A tryptophan on a helix is the only aromatic residue of the site considered here, a surface of helix, strands and loops rich in acidic and small nonpolar side chains. The target is a HicB family antitoxin of a type II toxin-antitoxin system from Gammaproteobacteria, and the binder is an antibody Fv. Every structure and every statement about binding below is computed, not measured.

Target sequence: MQPYLIEMLWSAEDNAYLCIAPDLPGCSAVGDTPVEAVREMQDAMTAWLEACVAMGREQPQPIAQFRRVA

Starting design: VH: QVQLVQSGAEVRKPGASVTVSCKTSGYGFRSHSYVWVRQAPGQGLEWMGVIKRKPDDQYFAQKFKGRVTLTRDTSTSTVFMELSSLRSDDTAIYYCARYQYIRVSGYVTRVILFWGQGTLVTVSS VL: DIVMTQSPLSLPVTPGEAASISCRSSQSLLDSNGYNYLDWYLQKPGQSPQLLIYLASNRFTGVPHRFSGSGSGTEFTLKISRVEAEDVGVYYCMQHLSDYTFGQGTKVEIK

Predicted complex (target, then binder):
Amino acid sequence: MQPYLIEMLWSAEDNAYLCIAPDLPGCSAVGDTPVEAVREMQDAMTAWLEACVAMGREQPQPIAQFRRVA
Amino acid sequence: QVQLVQSGAEVRKPGASVTVSCKTSGYGFRSHSYVWVRQAPGQGLEWMGVIKRKPDDQYFAQKFKGRVTLTRDTSTSTVFMELSSLRSDDTAIYYCARYQYIRVSGYVTRVILFWGQGTLVTVSS
Amino acid sequence: DIVMTQSPLSLPVTPGEAASISCRSSQSLLDSNGYNYLDWYLQKPGQSPQLLIYLASNRFTGVPHRFSGSGSGTEFTLKISRVEAEDVGVYYCMQHLSDYTFGQGTKVEIK
């Protein structure tokens, strides 16, 4: 799996931590703790990318990023 | 892949109840909310309600309050919709679906992304 | 309650021609964050709905570039630049600024 950016934020709607990947539209997962949300997100990204292959779509390149670490 | 597979067609008389099941496969049953949308014959889509990750966390469109009950079962990865006090105008295809989030500049938005195949419920005397 | 009104309700097209579908809301769908909370769905014959456009103008992954969405506030348009046979079905706009409301649908069919 390529190194996609994962963003985590608190979702008031879900009363939980939300993970999203900006380069993988619709790939998201929530969890009650940050660790749970990341675990669910790993499964979500794997499944999202497998669906691309199954549909014959190209997998996105990981272009979303934050500033480089100094 | 995420799939939502619904139970088969149902026929009921007015005043009865019906339950439609929505069995999910793939990832994220515990980490996602499920919605119900219906479509009367020859008509458009109508949002009914949502059951969030926690079973007691439910919200319904006003016209369905008091008649719709949603439940979810983690052991079978299945969501259930029960509609009571059926009327002939409840004849429709009932869809279960799942929200996902998409990143946009500065925000996230929620979309209805995965849909079941639909279940026809016919209410006739 | 936000009422969503689509026009036309029926749109017969010849393959290769452009198609345009309007969606009007009874209230502005533009939020203070600058986004219009209006999505477009396609329901092909015998299938479940599928997402085409989110937040008025963003194509979802895998949606052909011949589909484009535009508009703001109370008036929105979905355009198909060159209709193909696979584009037949019923197109719905949906607002999600306050609750969830679909338009009546626009049936696109080959004539």
């Amino acid at each position: 799996m390529q190194p996609y950016l994962i963003e985590m934020l608190w979702s008031a709607e879900d009363n939980a931590y939300l993970c999203i990947a900006p380069d993988l539209p619709g790939c998201s997962a929530v969890g009650d703790t940050p660790v749970e949300a990341v675990r669910e997100m790993q499964d979500a990204m794997t499944a999202w990318l497998e669906a691309c292959v199954a549909m014959g779509r190209e997998q996105p390149q990981p272009i979303a990023q934050f500033r480089r670490v100094a | 892949q995420v799939q939502l597979v619904q139970s088969g067609a149902e026929v009921r008389k007015p005043g009865a109840s019906v339950t439609v099941s929505c069995k999910t496969s793939g990832y994220g049953f515990r980490s996602h909310s499920y919605v119900w949308v219906r479509q009367a014959p020859g008509q458009g889509l109508e949002w009914m309600g949502v059951i969030k990750r926690k079973p007691d966390d439910q919200y319904f469109a006003q016209k369905f309050k008091g008649r719709v009950t949603l439940t979810r079962d983690t052991s079978t990865s299945t969501v259930f919709m029960e509609l009571s006090s059926l009327r002939s105008d409840d004849t429709a295809i009932y869809y279960c679906a799942r929200y996902q989030y998409i990143r946009v500049s500065g925000y996230v938005t929620r979309v209805i992304l995965f849909w079941g195949q639909g279940t026809l419920v016919t209410v006739s005397s | 309650d936000i009422v969503m009104t689509q026009s036309p309700l029926s749109l017969p097209v010849t393959p290769g021609e452009a198609a345009s579908i309007s969606c009007r809301s009874s209230q502005s769908l533009l939020d203070s964050n600058g986004y219009n909370y209006l999505d477009w769905y396609l329901q092909k014959p015998g299938q479940s709905p599928q997402l085409l456009i989110y937040l008025a103008s963003n194509r979802f992954t895998g949606v052909p570039h011949r589909f484009s969405g535009s508009g703001s506030g109370t008036e929105f348009t979905l355009k198909i630049s060159r209709v193909e046979a696979e584009d037949v079905g019923v197109y719905y706009c949906m607002q999600h600024l306050s609750d969830y409301t679909f338009g009546q649908g626009t049936k696109v069919e080959i004539k």

Binder residues carry the prefix H: (heavy chain) or L: (light chain) and are numbered sequentially along each chain. Target residues have no prefix. Each round applies one edit to the parent sequence, the best design so far.

In the starting model, CDR-H1 lies against the target helix and the strand containing S28 and V30, while CDR-H2 reaches the acidic loop residues E13 and D32. CDR-H3 spans the strands and the loop containing P25 and G26. The light chain touches P25 through L:F60 and W48 through L:T61.

In round 1, H:R30S is predicted to improve binding and is carried forward. Neither the arginine nor the serine at this CDR-H1 position makes a steady contact with the target. Any benefit is presumably indirect, perhaps through the shape of the loop.

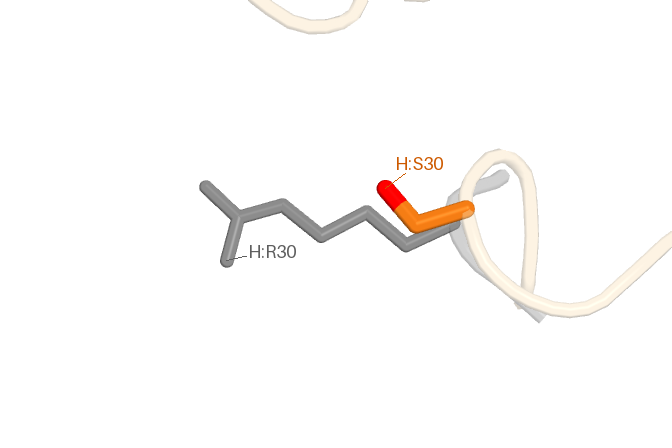
The H:R30S edit, with the old side chain in gray and the new one in orange; target residues, blue in these close-ups, are too distant to appear here. Throughout, dashed lines are the polar contacts of just the one model drawn; only those that persist from model to model count as bonds in the text.

In round 2, H:Q100M is expected to reduce affinity sharply. The CDR-H3 glutamine packs against G26 and hydrogen-bonds to both the G26 backbone and S28. With methionine, the complex cannot be modelled reliably. Methionine is similar in length but lacks the amide, which suggests that the hydrogen bonds help locate the binder. Glutamine stays.

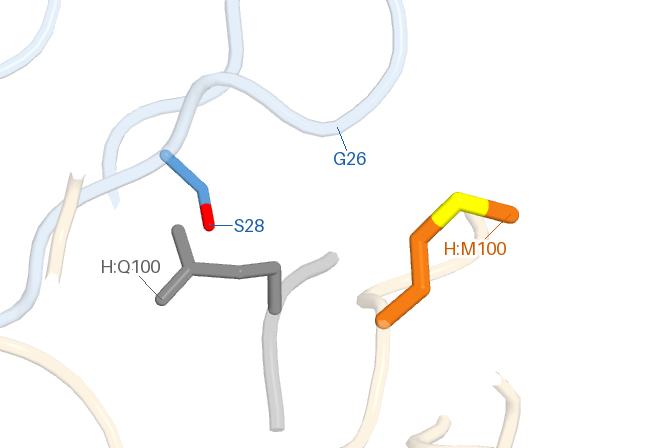
The H:Q100M edit beside target G26 and S28.

Round 3 introduces H:R53H, and computed binding goes up. In CDR-H2, the arginine packs on V30 and forms a salt bridge with D32. Histidine retains V30, hydrogen-bonds to D32 and also packs against D14. Nearby, H:S31 trades its packing on V30 for a backbone-to-backbone hydrogen bond with it, H:H32 meets A29, and H:K54 bonds to the N15 backbone. H:Y101 and H:R103 lose their packing on D14 and E7, respectively. The compact ring may let the loops sit closer to the strand while H:K54 still pairs with the charge of D32. The edit joins the parent sequence.

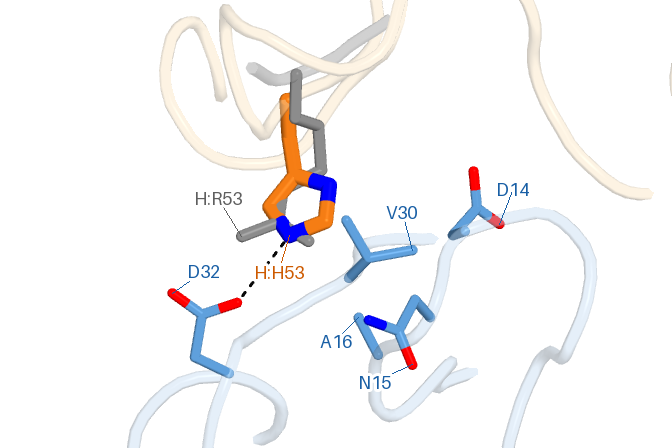
The H:R53H edit among target D14, N15, A16, V30 and D32.

With H:S31E in round 4, predicted binding is greatly reduced. Besides its backbone bond to V30, the CDR-H1 serine packs against E40 and hydrogen-bonds to it. The glutamate variant yields no dependable arrangement of the two proteins. A longer, negatively charged side chain near E40 and D32 probably brings both crowding and repulsion, and serine is retained.

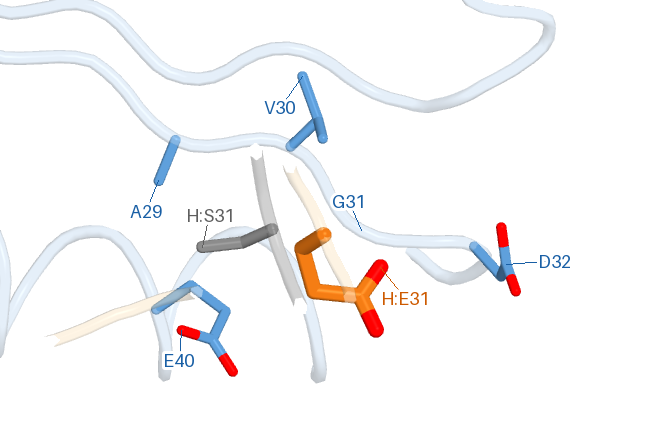
The H:S31E edit with target A29, V30, G31, D32 and E40.

Round 5 tests H:I102V, which is inferior by the score and is dropped. The CDR-H3 isoleucine rests on the ring of P25, whereas valine, one carbon shorter, only grazes G26. L:T61 gains a contact with P25, but this apparently does not replace the lost nonpolar packing.

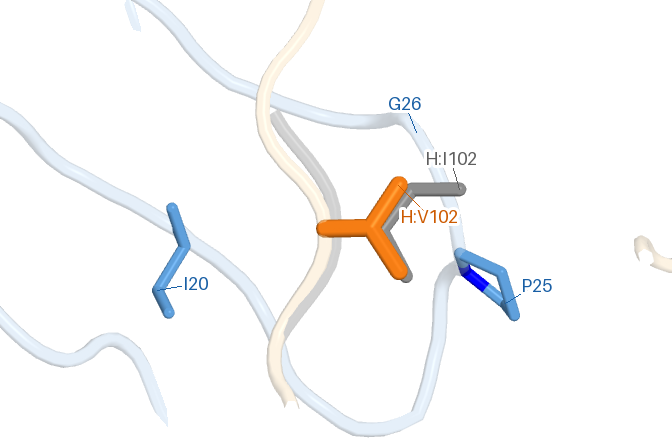
The H:I102V edit near target I20, P25 and G26.

In round 6, H:I102T leaves predicted binding essentially unchanged. Threonine also gives up the packing on P25, but it hydrogen-bonds to the G26 backbone. In addition, H:Y101 packs on D14 and L:F60 on G26. Since threonine and valine are nearly the same size, the hydroxyl plausibly offsets the cost of shortening the side chain. The parent sequence keeps isoleucine.

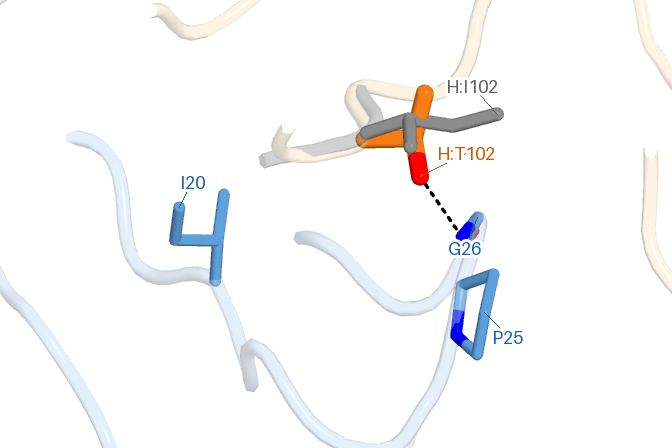
The H:I102T edit near target I20, P25 and G26.

Round 7 brings H:G106L, and computed binding goes down. Neither residue touches the target consistently, so the contacts offer no explanation. Glycine permits backbone angles that are unfavorable for leucine, and CDR-H3 may need that freedom. Glycine remains.

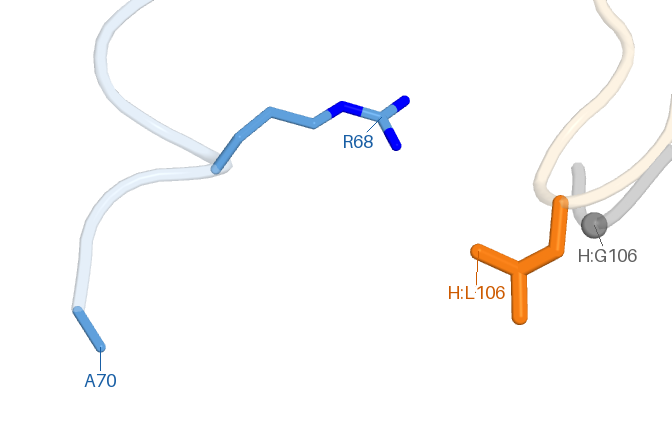
The H:G106L edit with target R68 and A70.

In round 8, L:D31N is expected to enhance affinity and enters the parent sequence. This CDR-L1 position has no lasting target contact before or after the edit. Removing a negative charge could ease long-range repulsion from the acidic target, although no contact confirms this.

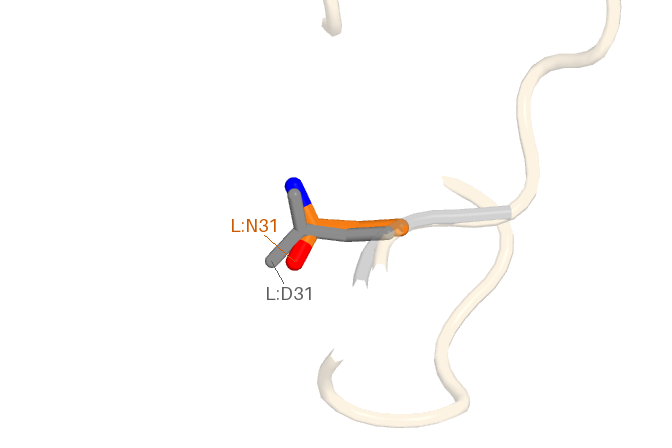
The L:D31N edit, with no target residue near enough to be drawn.

The edit in round 9, H:Y27G, is predicted to impair binding. The CDR-H1 tyrosine lies on D43, A44 and A47 of the helix, where the small alanines leave room for a broad ring. Glycine loses all of this packing. H:S31 gains a contact with A29, but H:Y101 loses its backbone bond to G26. The ring thus seems both to cover the helix and to steady the wider interface, and it is kept.

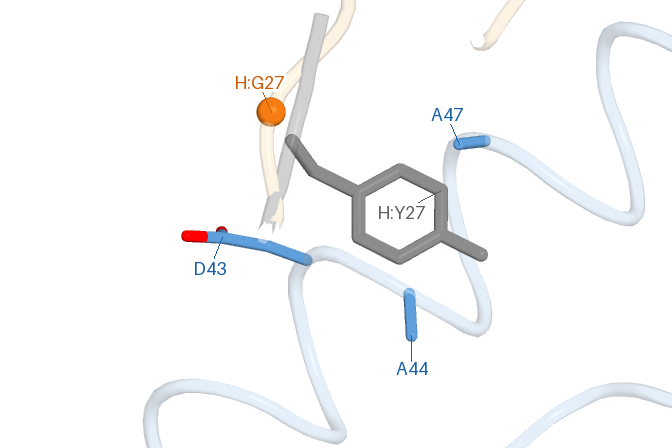
The H:Y27G edit against target D43, A44 and A47.

For H:R103Y in round 10, predicted binding is reduced. The CDR-H3 arginine forms a salt bridge with E7 and packs on P22. Tyrosine keeps P22 and reaches I20, but cannot supply the charge pair. Elsewhere, H:Y101 gains packing on D14 and H:Q1 leaves A51. The added nonpolar contact appears to be worth less than the salt bridge, so arginine stays.

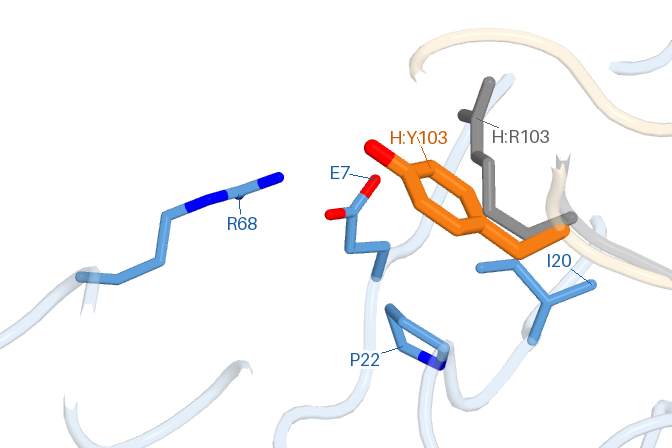
The H:R103Y edit with target E7, I20, P22 and R68.

Round 11 tests H:R110V, which is expected to reduce affinity. This CDR-H3 arginine packs along E13 and pairs with its carboxylate, whereas the short, neutral valine makes no stable contact. H:K52 exchanges its bond to the E13 backbone for a salt bridge with D14, and H:Y101 loses its backbone bond to G26. The acidic loop probably calls for both the reach and the charge of arginine. The edit is discarded.

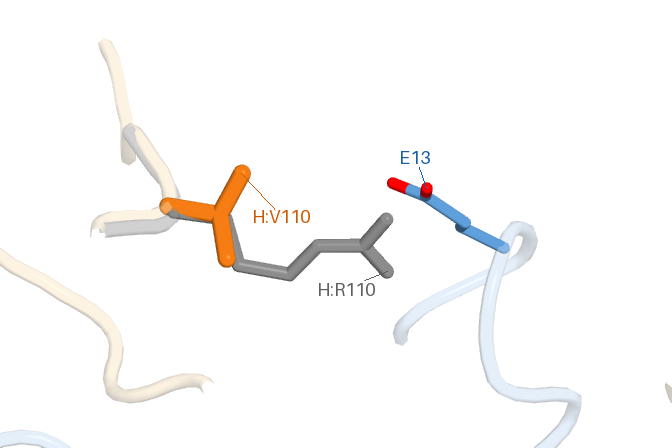
The H:R110V edit beside target E13.

In round 12, H:Q100M is applied to the updated parent sequence, and computed binding falls steeply. Methionine packs on G26 but makes neither of the glutamine's hydrogen bonds, and the binder shifts. H:Y27 leaves D43 and reaches G26 and W48, H:S31 loses its bond to E40, and H:Q1 leaves A51. Together with round 2, this suggests that packing alone at this position cannot hold the binder in register. Glutamine is again retained.

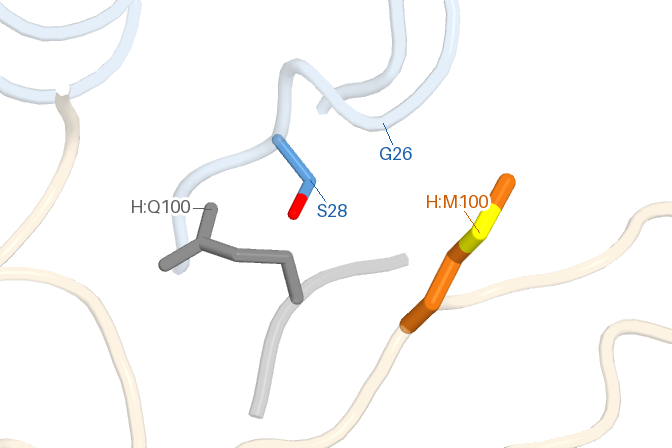
The H:Q100M edit of round 12 beside target G26 and S28.

In round 13, H:Y99E is predicted to impair binding severely and is not adopted. The CDR-H3 tyrosine has no steady target contact, yet the glutamate variant cannot be placed on the target with confidence. Direct contacts do not account for this. The ring may support the loop immediately before H:Q100, and an added negative charge may also be unwelcome.

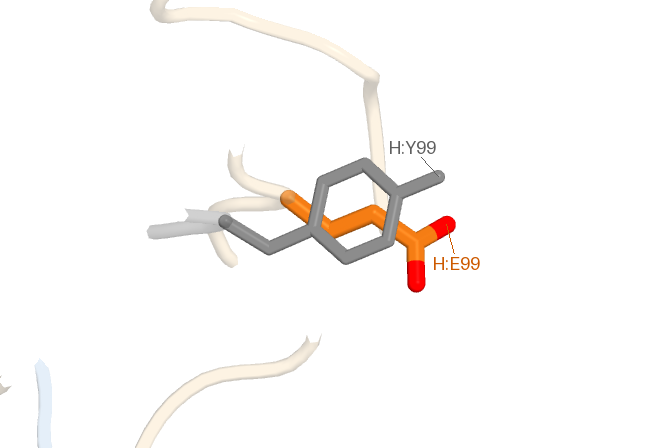
The H:Y99E edit, with no target residue within drawing range.

With L:S98D in round 14, predicted binding is about the same, and the parent sequence stands. Neither serine nor aspartate at this CDR-L3 position engages the target. An extra negative charge is therefore not penalized everywhere, which argues against reading round 8 as a simple effect of net charge.

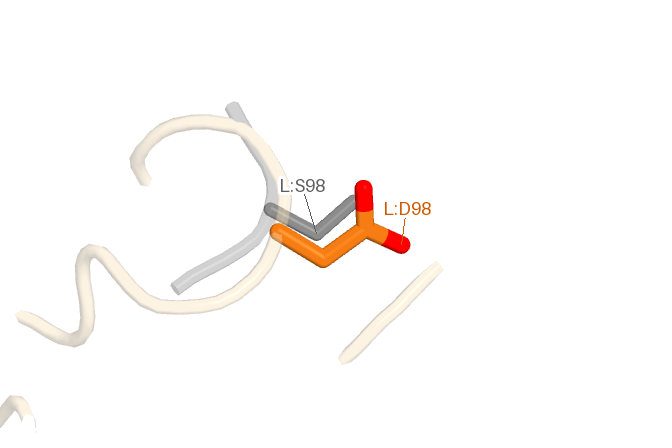
The L:S98D edit, with no target residue close enough to show.

Round 15 tests H:S31N, and computed binding goes down. Asparagine packs on V30, bonds to its backbone and reaches E36, but the serine's contacts with E40 disappear. H:Q100 gains a bond to the S28 backbone, while H:H32 loses both that backbone and A29, and H:H53 leaves D14. Because this neutral residue also fares worse than serine, though less badly than glutamate, size probably matters here as well as charge. Serine is kept.

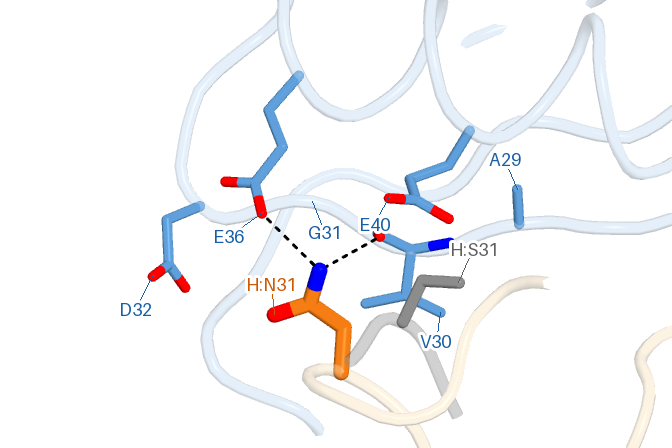
The H:S31N edit with target A29, V30, G31, D32, E36 and E40.

The best design overall is the one from round 8, carrying H:R30S, H:R53H and L:D31N. Its predicted binding is much improved over the start, and its interface is modelled with confidence.

Final design: VH: QVQLVQSGAEVRKPGASVTVSCKTSGYGFSSHSYVWVRQAPGQGLEWMGVIKHKPDDQYFAQKFKGRVTLTRDTSTSTVFMELSSLRSDDTAIYYCARYQYIRVSGYVTRVILFWGQGTLVTVSS VL: DIVMTQSPLSLPVTPGEAASISCRSSQSLLNSNGYNYLDWYLQKPGQSPQLLIYLASNRFTGVPHRFSGSGSGTEFTLKISRVEAEDVGVYYCMQHLSDYTFGQGTKVEIK

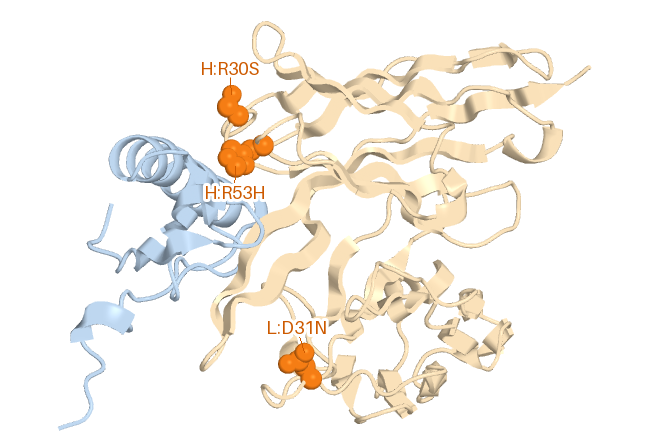
The final complex, with the target in pale blue, the binder in pale orange and the side chains that differ from the start as orange spheres.

The predictions favor a binder that hydrogen-bonds along the target's G26 to V30 segment. This calls for the amide of H:Q100 at G26 and S28, with H:Y101 and H:H32 bonding alongside, a small serine at H:31 beside V30 and E40, and histidine at H:53 among D14, V30 and D32. Around that core, they favor a broad ring at H:27 on the helix and long, positive side chains at H:103 and H:110 for E7 and E13. At H:102, isoleucine packing on P25 and threonine bonding to G26 serve about equally, while valine falls short. Away from direct contact, the models prefer H:S30, H:Y99, H:G106 and L:N31 to the alternatives tried. The changes to avoid are a nonpolar replacement for H:Q100, a larger or acidic residue at H:31, glutamate at H:99, and removal of the ring at H:27 or of either arginine pairing with E7 and E13.